A nanobody on the edge strands and loops of a Pseudomonadota aldolase

The target is 2,4-dihydroxyhept-2-ene-1,7-dioic acid aldolase from Pseudomonadota, in a sequence that may be only one domain of the protein. The binder is a nanobody, a single antibody domain of 120 residues that reaches its target mainly through three loops, CDR1, CDR2 and CDR3. Nothing here was measured in a laboratory: the structures and the binding effects are all computational predictions. Residues are numbered sequentially along each chain, not by an antibody numbering scheme.

Target sequence: MTTQTLTATSIANIRTEKARGYLIQLCKHFAHKIDATFADNKGRIAFGAGVCELNAEDENILIAQVSTANETQLTTLEDVVERHLKRFALKEELSVQWVRD

Starting nanobody: QVQLQESGGGLVQPGGSLRLSCAASGSFLRIILMGWYRQAPGKQREQVATILPGGDTYYADSVKGRFTISRDNAKNTVYLQMNSLKPEDTAVYYCNAFTLTRGRRLERSWGQGTQVTVSS

In silico complex, binder last:
Amino acid sequence: MTTQTLTATSIANIRTEKARGYLIQLCKHFAHKIDATFADNKGRIAFGAGVCELNAEDENILIAQVSTANETQLTTLEDVVERHLKRFALKEELSVQWVRD
Amino acid sequence: QVQLQESGGGLVQPGGSLRLSCAASGSFLRIILMGWYRQAPGKQREQVATILPGGDTYYADSVKGRFTISRDNAKNTVYLQMNSLKPEDTAVYYCNAFTLTRGRRLERSWGQGTQVTVSS
């Protein structure tokens, strides 16, 4: 078993009153294919290329953190998460700005 | 571990002003966001204001136009300027922060709270 080091990290703070709803919807969407779970306003999706962690403890901010082994994979995972959130947001336009560490 | 130290609370007459401060210290890679909550006796804690890394802000409807949140990144400090204070603003005000730890995990931290009392 090969342990992958996830040294590339990106975080988006997404202003929305529906933070918990989107967190649950995103986790449920991916749970059909991969390890995706949520509890207590937190979610985790274990993609093959990395991990997305979601936090909806703030009522008006969805925090999304993606972590991967390199920046190329990071760009891919940022796009996957952002596209799905924007698709779920039928009644509002989400502003998603990723800040890399 | 992250410590949040509030200051600036006190007793003030209706219509008066107070400025709260909250300084973050300890071990973290960076602060993701900071904000203020408040809790009045017998009520649930409610969000008052939040400031994002890019400077965008959120305010509860009850304080819009009267309260201003700001940040000094060099000091890891957030401020809440409270003007035109009303008796219904009486509460314990709690600083809150989300930080990215050195282990690259997101953590939420709370201050111990500072009392604001608005009374004639």

In its modelled pose, the starting design lies across target strands that present I11, N13, N55, I61 and I63, and across loops that carry E57, D58, N60 and D101. The middle of the contact is greasy. I32 and L33 in CDR1, L52 in CDR2, and F98, L100 and L106 in CDR3 cover the target's isoleucines and their neighbors. Polar contacts surround this patch: R30 forms a salt bridge with D101, R104 hydrogen-bonds to T9, and the side chain of R108 hydrogen-bonds to the backbone of E57. Framework residue Q47 reaches D58 and N60. The backbones of I32, T57 and R104 add hydrogen bonds to N13, R15 and Q65.

The opening design combines R30D and I32L in CDR1 with F98V in CDR3. R30 pairs with the target's D101, I32 covers I11 and I63, and F98 lies against E57, D58 and I63. The effect of R30D, I32L and F98V together on predicted binding is strongly detrimental. D30 makes no steady contact, L32 keeps only I11, and V98 keeps only I63. The likely reason is that an acid at position 30 cannot pair with the acidic D101, while valine covers less surface than phenylalanine; the three shares cannot be separated.

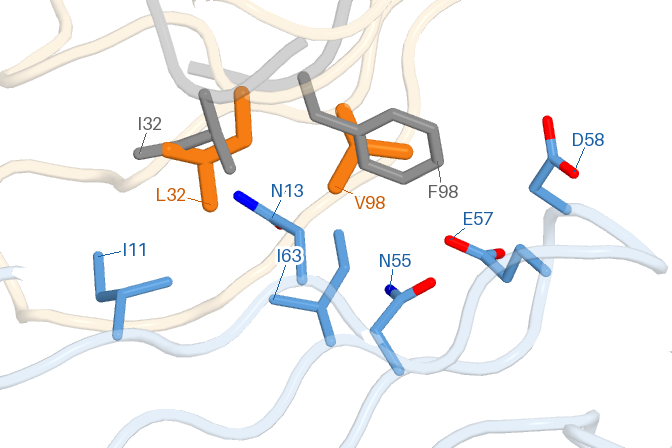
Changes F98V and I32L near target residues I11, N13, N55, E57, D58 and I63, with the old side chains in gray, the new ones in orange and the target's residues in blue. In every panel, a dashed line is a polar contact in that particular model; the text counts only contacts that most of the models share.

The next design makes one change to the starting nanobody, R104P in CDR3. The R104 side chain hydrogen-bonds to T9, and its backbone bonds to Q65. Swapped into the running best, the R104P change is predicted to impair binding to the target. P104 still touches T9 and keeps the backbone bond to Q65, so little contact is lost beyond the side-chain hydrogen bond. Proline's rigidity may suit this loop poorly, though the contacts do not prove it.

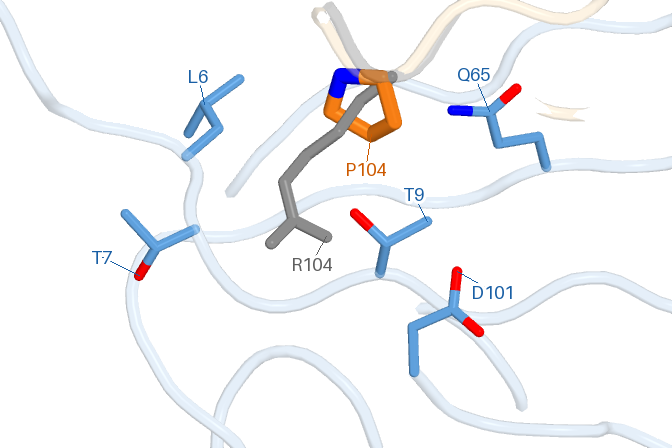
Change R104P beside target residues L6, T7, T9, Q65 and D101.

P53I, L100D and R108S come together in the following design, again on the starting nanobody. P53 only grazes N13, L100 covers I11, and R108 lies along E57 and bonds to its backbone. If all three are engineered into this binder, the target is expected to find it a much looser partner. None of the new side chains is placed reliably in the model, so their contacts cannot be read. An acid in place of a greasy leucine beside I11 is a plausible cost, but nothing isolates it from the other two changes.

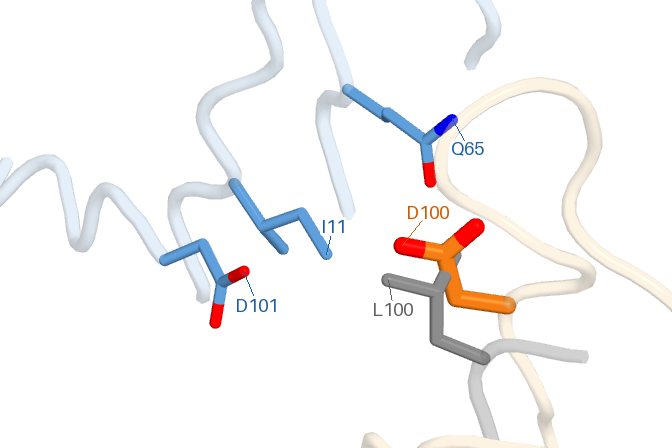
Change L100D near target residues I11, Q65 and D101.

Two changes come next, L29R in CDR1 and R104L in CDR3. L29 has no steady contact with the target, while R104 holds T9 with its side chain and Q65 with its backbone. Honestly, the L29R and R104L double mutant looks like an improvement in the predictions, and it becomes the running best. R29 forms a salt bridge with D101 and hydrogen-bonds to that residue's backbone. L104 packs against T9 and keeps the backbone bond to Q65. The new charge pairing at D101 probably helps, but the pair was tried only together.

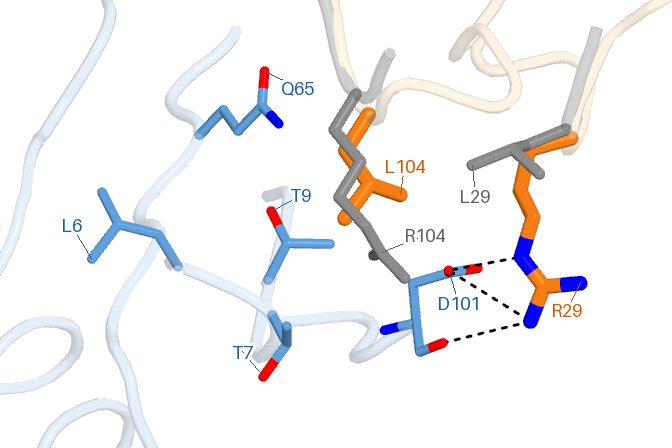
Changes R104L and L29R near target residues L6, T7, T9, Q65 and D101.

L52F is made alone on that running best. L52, in CDR2, sits against N13 and I61. Computed L52F vs. the running best; outcome positive for binding, and the change is carried forward. F52 keeps both neighbors and adds R15. The larger aromatic ring offers more surface to this part of the target, which is the likely source of the gain.

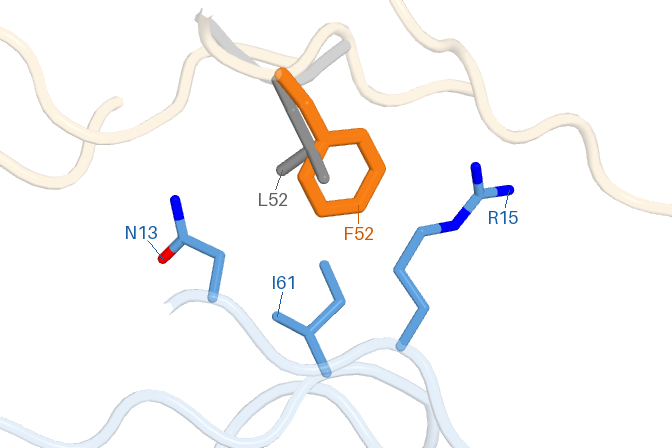
Change L52F near target residues N13, R15 and I61.

The next design pairs Y58E in CDR2 with L104M in CDR3. Y58 makes only slight contact with R15 and N60, whereas L104 packs on T7 and T9 and bonds to Q65 through its backbone. The effect of Y58E with L104M on predicted binding is strongly detrimental, and both are dropped. Yet E58 gains a salt bridge with R15, and M104 keeps T9 and Q65 while reaching D101. The contacts do not explain so large a loss, nor do they show which change causes it.

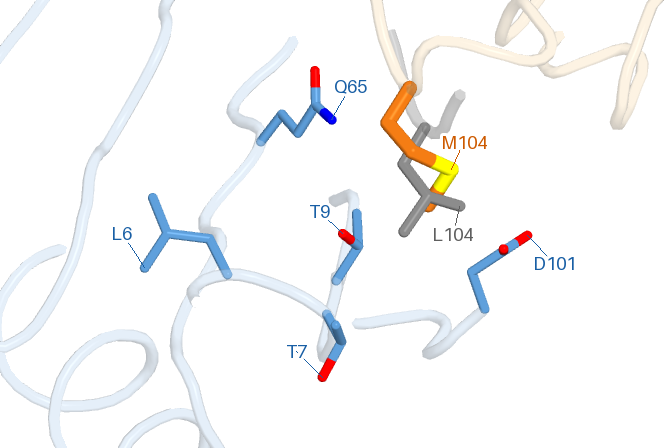
Change L104M near target residues L6, T7, T9, Q65 and D101.

L33F, F98Y and G103R are then added together to the running best. L33 packs on N13 and I61, F98 packs on N55 and I63, and G103 has no steady contact. Swapped into the running best, the three changes are predicted to impair binding to the target, so they are not kept. F33 adds I63 to its neighbors, Y98 gains hydrogen bonds to N55 and E57, and R103 still touches nothing steadily. Since the visible contacts grow, they offer no explanation for the loss.

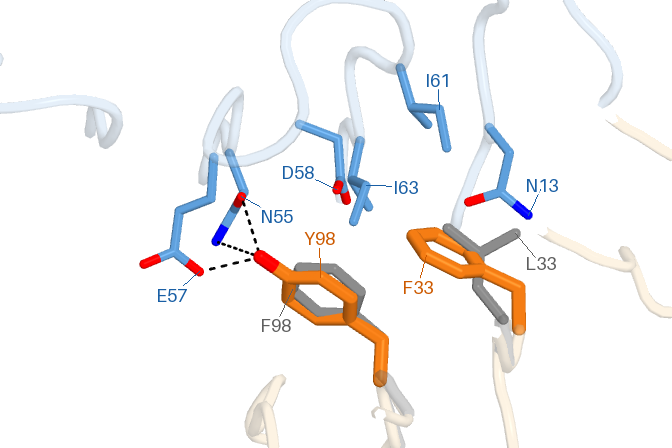
Changes F98Y and L33F near target residues N13, N55, E57, D58, I61 and I63.

G54N and Y58R in CDR2 are tried with L106I in CDR3. G54 has no steady contact, Y58 touches R15 and N60 lightly, and L106 packs on N55 and I63. If these three are engineered into this binder, the target is predicted to find it a tighter partner, and the trio joins the running best. N54 hydrogen-bonds to Q97, R58 forms a salt bridge with the target's D58 and covers I61, and I106 adds E53 and Q65 to its contacts. The opposite charges at R58 and D58 are a reasonable part of the explanation, but no single change can claim the gain.

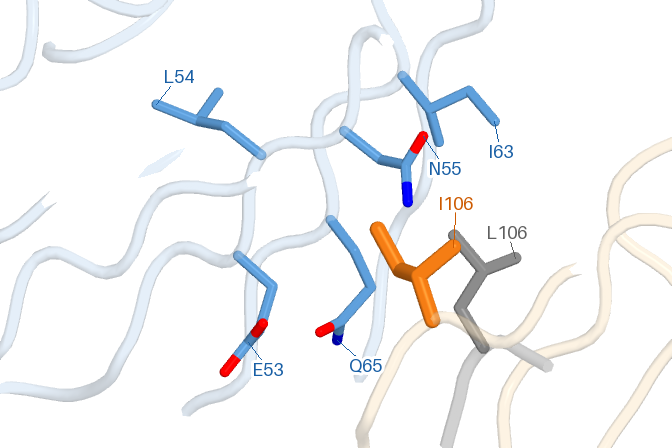
Change L106I near target residues E53, L54, N55, I63 and Q65.

F52W in CDR2 and R105N in CDR3 form the next pair. F52 covers N13, R15 and I61; R105 forms a salt bridge with E53 and lies against R44, despite the like charge. Honestly, the F52W and R105N double mutant looks like a large step backward in the predictions, and the running best stands. W52 keeps all three neighbors, but N105 only brushes E53. Losing the charge that pairs with E53 is the more visible cost, although the tryptophan may contribute.

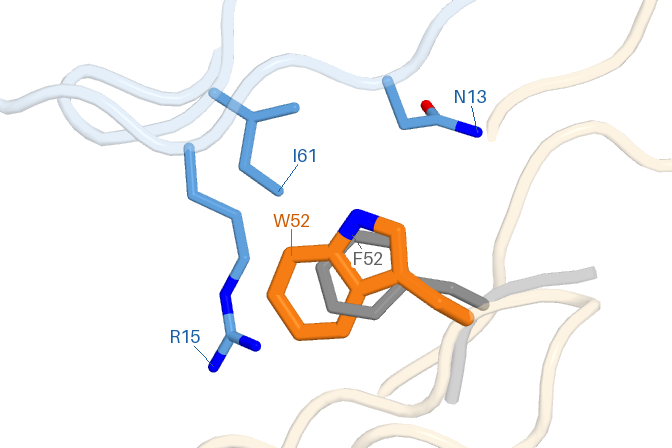
Change F52W near target residues N13, R15 and I61.

Another design joins R30P in CDR1 with L104N and I106L in CDR3. R30 packs on I11 and D101 and hydrogen-bonds to the backbone of V99, L104 packs on L6, and I106 packs on E53, N55, I63 and Q65. Computed R30P, L104N and I106L vs. the running best; outcome strongly negative for binding, and all three are discarded. The model does not settle the new side chains, so there are no contacts to compare. Proline at 30 removes a positive charge near D101, which may matter, but the blame cannot be divided.

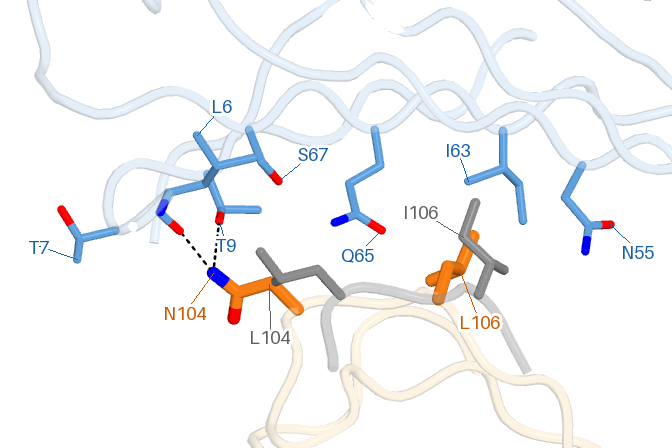
Changes I106L and L104N near target residues L6, T7, T9, N55, I63, Q65 and S67.

R29Y is tested alone. In the running best, the R29 side chain hydrogen-bonds to the backbone of T7. The effect of R29Y on predicted binding is neutral, and the running best keeps its arginine. Y29 packs on T9 and hydrogen-bonds to D101 in place of the T7 contact. One set of modest contacts seems to replace another, as tyrosine can both pack and hydrogen-bond.

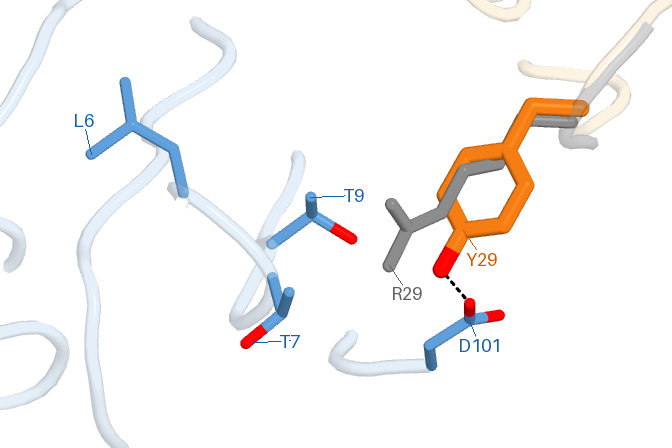
Change R29Y near target residues L6, T7, T9 and D101.

L33S, N54D and I106W are made together, one in each CDR. L33 packs on I61 and I63, N54 hydrogen-bonds to Q97, and I106 packs on E53, N55, I63 and Q65. Swapped into the running best, this trio is predicted to impair binding to the target severely, and it is rejected. The model gives no dependable position for any of the three new residues. Small, polar serine is a poor match for two isoleucines, which may be part of the loss, but the trio leaves that untested.

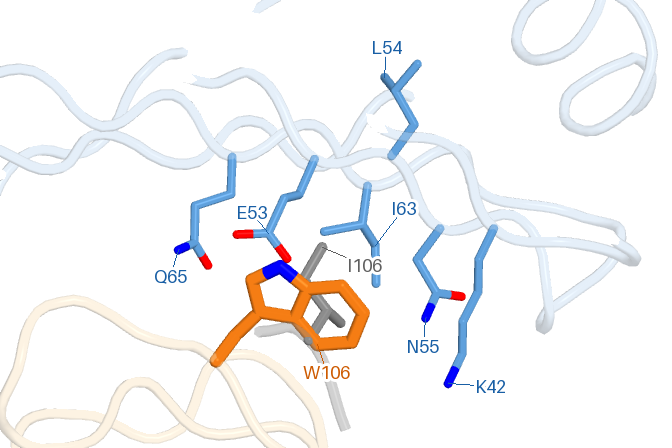
Change I106W near target residues K42, E53, L54, N55, I63 and Q65.

F52H tests position 52 by itself. F52 spreads over N13, R15 and I61. If F52H is engineered into this binder, the target is predicted to find it a much looser partner, so phenylalanine stays. H52 hydrogen-bonds to N13 and packs on it, but leaves R15 and I61; nearby, R58 loses its contacts with D58 and I61. Histidine is more polar than phenylalanine and probably makes a weaker greasy contact here.

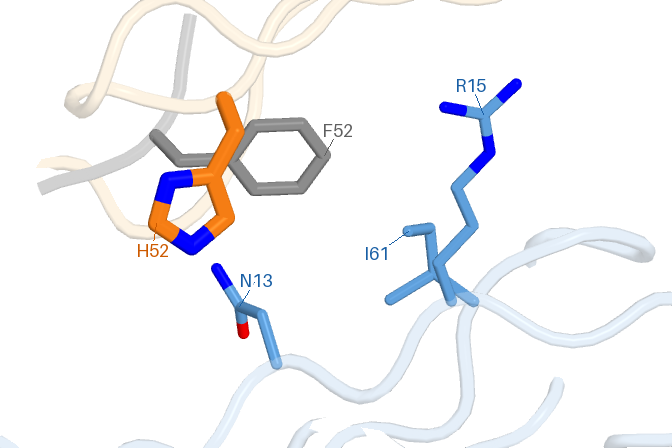
Change F52H near target residues N13, R15 and I61.

R30K in CDR1 is paired with L100V in CDR3. R30 packs on I11 and D101 and hydrogen-bonds to the backbone of V99, while L100 packs on T9 and Q65. Honestly, the R30K and L100V double mutant looks like a wash in the predictions, and the running best is unchanged. K30 still covers I11 and forms a salt bridge with D101; V100 keeps Q65 but loses T9. Keeping the positive charge at 30 probably limits the damage, though two opposing effects could also cancel.

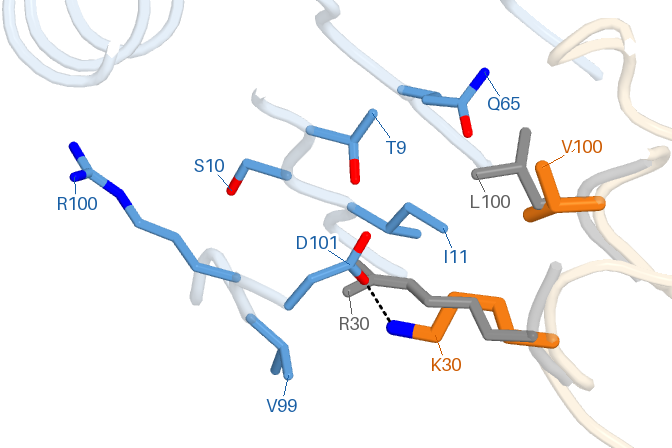
Changes R30K and L100V near target residues T9, S10, I11, Q65, V99, R100 and D101.

R30F, I32F and L104T make up the next design. R30 has the contacts just described, I32 packs on I11 and I63 with a backbone bond to N13, and L104 packs on L6. Computed R30F, I32F and L104T vs. the running best; outcome strongly negative for binding, and none is kept. F30 still packs on I11 and D101 but has no bond to V99, F32 keeps both isoleucines without the backbone bond, and T104 only skims E53, Q65 and S67. The lost positive charge beside D101 is a likely contributor, not an isolated cause.

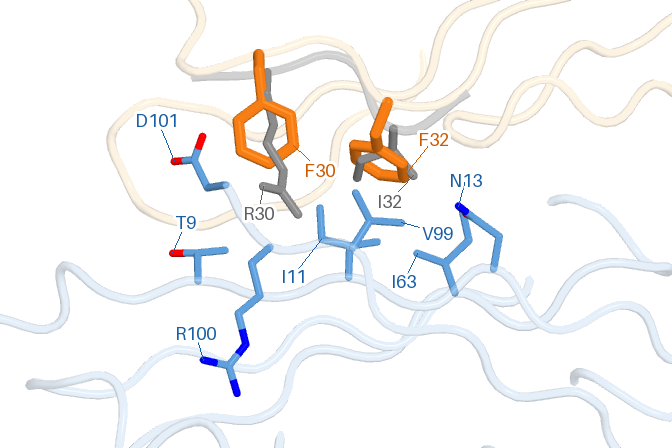
Changes R30F and I32F near target residues T9, I11, N13, I63, V99, R100 and D101.

F98W is a lone change in CDR3. F98 packs on N55, E57, D58 and I63. The effect of F98W on predicted binding is strongly detrimental, and phenylalanine remains. W98 keeps N55, E57 and I63 but drops D58, and some CDR1 contacts shift. Tryptophan's extra bulk may fit poorly here; the modest change in direct contacts does not account for the full loss.

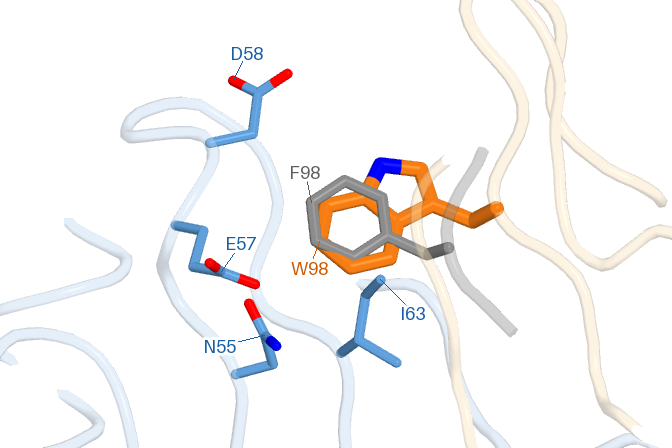
Change F98W near target residues N55, E57, D58 and I63.

The same F98W change returns with L33I and P53A. L33 packs on I61 and I63, P53 barely meets N13, and F98 has its four neighbors. Swapped into the running best, the combination is predicted to impair binding to the target badly, and it is set aside. I33 adds N13 to its contacts and A53 makes only slight ones, while W98 retains I63 alone. Because F98W is harmful by itself, it probably drives much of this loss; the effects of L33I and P53A remain unknown.

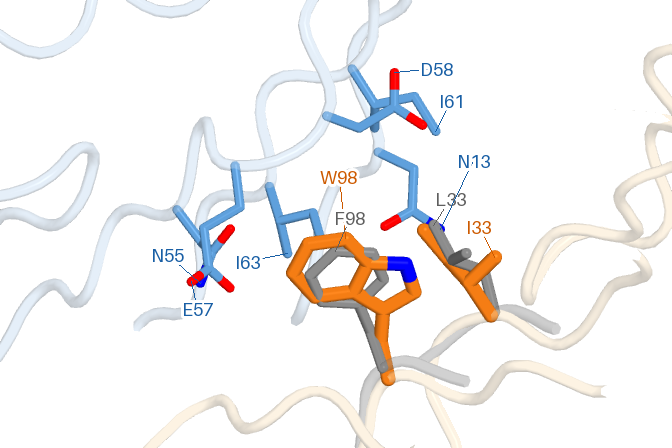
Changes F98W and L33I near target residues N13, N55, E57, D58, I61 and I63.

F98Y is now made alone. F98 packs on N55, E57, D58 and I63, as before. If F98Y is engineered into this binder, the target is predicted to find it an unchanged partner, and the running best keeps F98. Y98 still packs on N55, E57 and I63, and its side chain hydrogen-bonds to the backbone of D58. Tyrosine is close to phenylalanine in size and also aromatic, which probably explains the even result. It also makes F98Y a less likely culprit in the earlier trio with L33F and G103R, although the background has since changed.

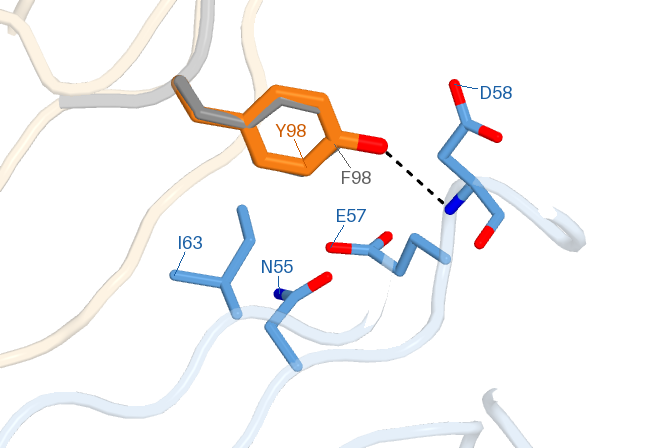
Change F98Y near target residues N55, E57, D58 and I63.

The overall best is therefore the design that carries L29R, L52F, G54N, Y58R, R104L and L106I, and it is predicted to bind far better than the starting nanobody.

Final nanobody: QVQLQESGGGLVQPGGSLRLSCAASGSFRRIILMGWYRQAPGKQREQVATIFPNGDTRYADSVKGRFTISRDNAKNTVYLQMNSLKPEDTAVYYCNAFTLTRGLRIERSWGQGTQVTVSS

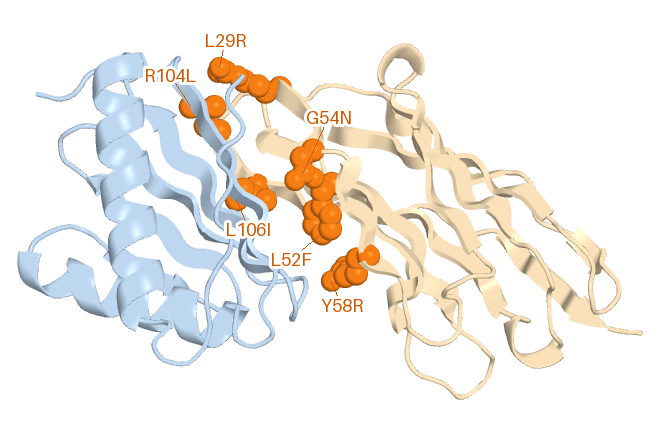
The whole final complex, with the target in pale blue, the binder in pale orange, and the side chains that differ from the start as orange spheres.

For this target, the predictions favor a greasy center framed by positive charge. At position 52, phenylalanine is preferred: it improves on leucine, and histidine is much worse, while tryptophan was tried only alongside the loss of R105. Position 98 favors a phenylalanine-sized aromatic, with tyrosine equivalent and tryptophan harmful. I32, L33 and I106 cover the target's I11, I61 and I63, and greasy side chains suit that surface, though their replacements were tested only in combinations.

Around this center, the target offers E53, E57, D58 and D101, so arginines at 105, 108, 58 and 30 are sensible partners. Position 30 appears to want a positive charge: lysine is tolerated in a pair, while the designs with aspartate, proline or phenylalanine there all do far worse, always with other changes. Position 29 is more forgiving, since arginine and tyrosine rank alike. Leucine at 104 belongs to the best design, whereas proline there hurts the starting one.

The predictions advise against placing an acid near D101, trading the aromatic at 52 for histidine, or enlarging the one at 98 to tryptophan. They also warn against judging by contacts alone, since some designs gain contacts and still fare worse.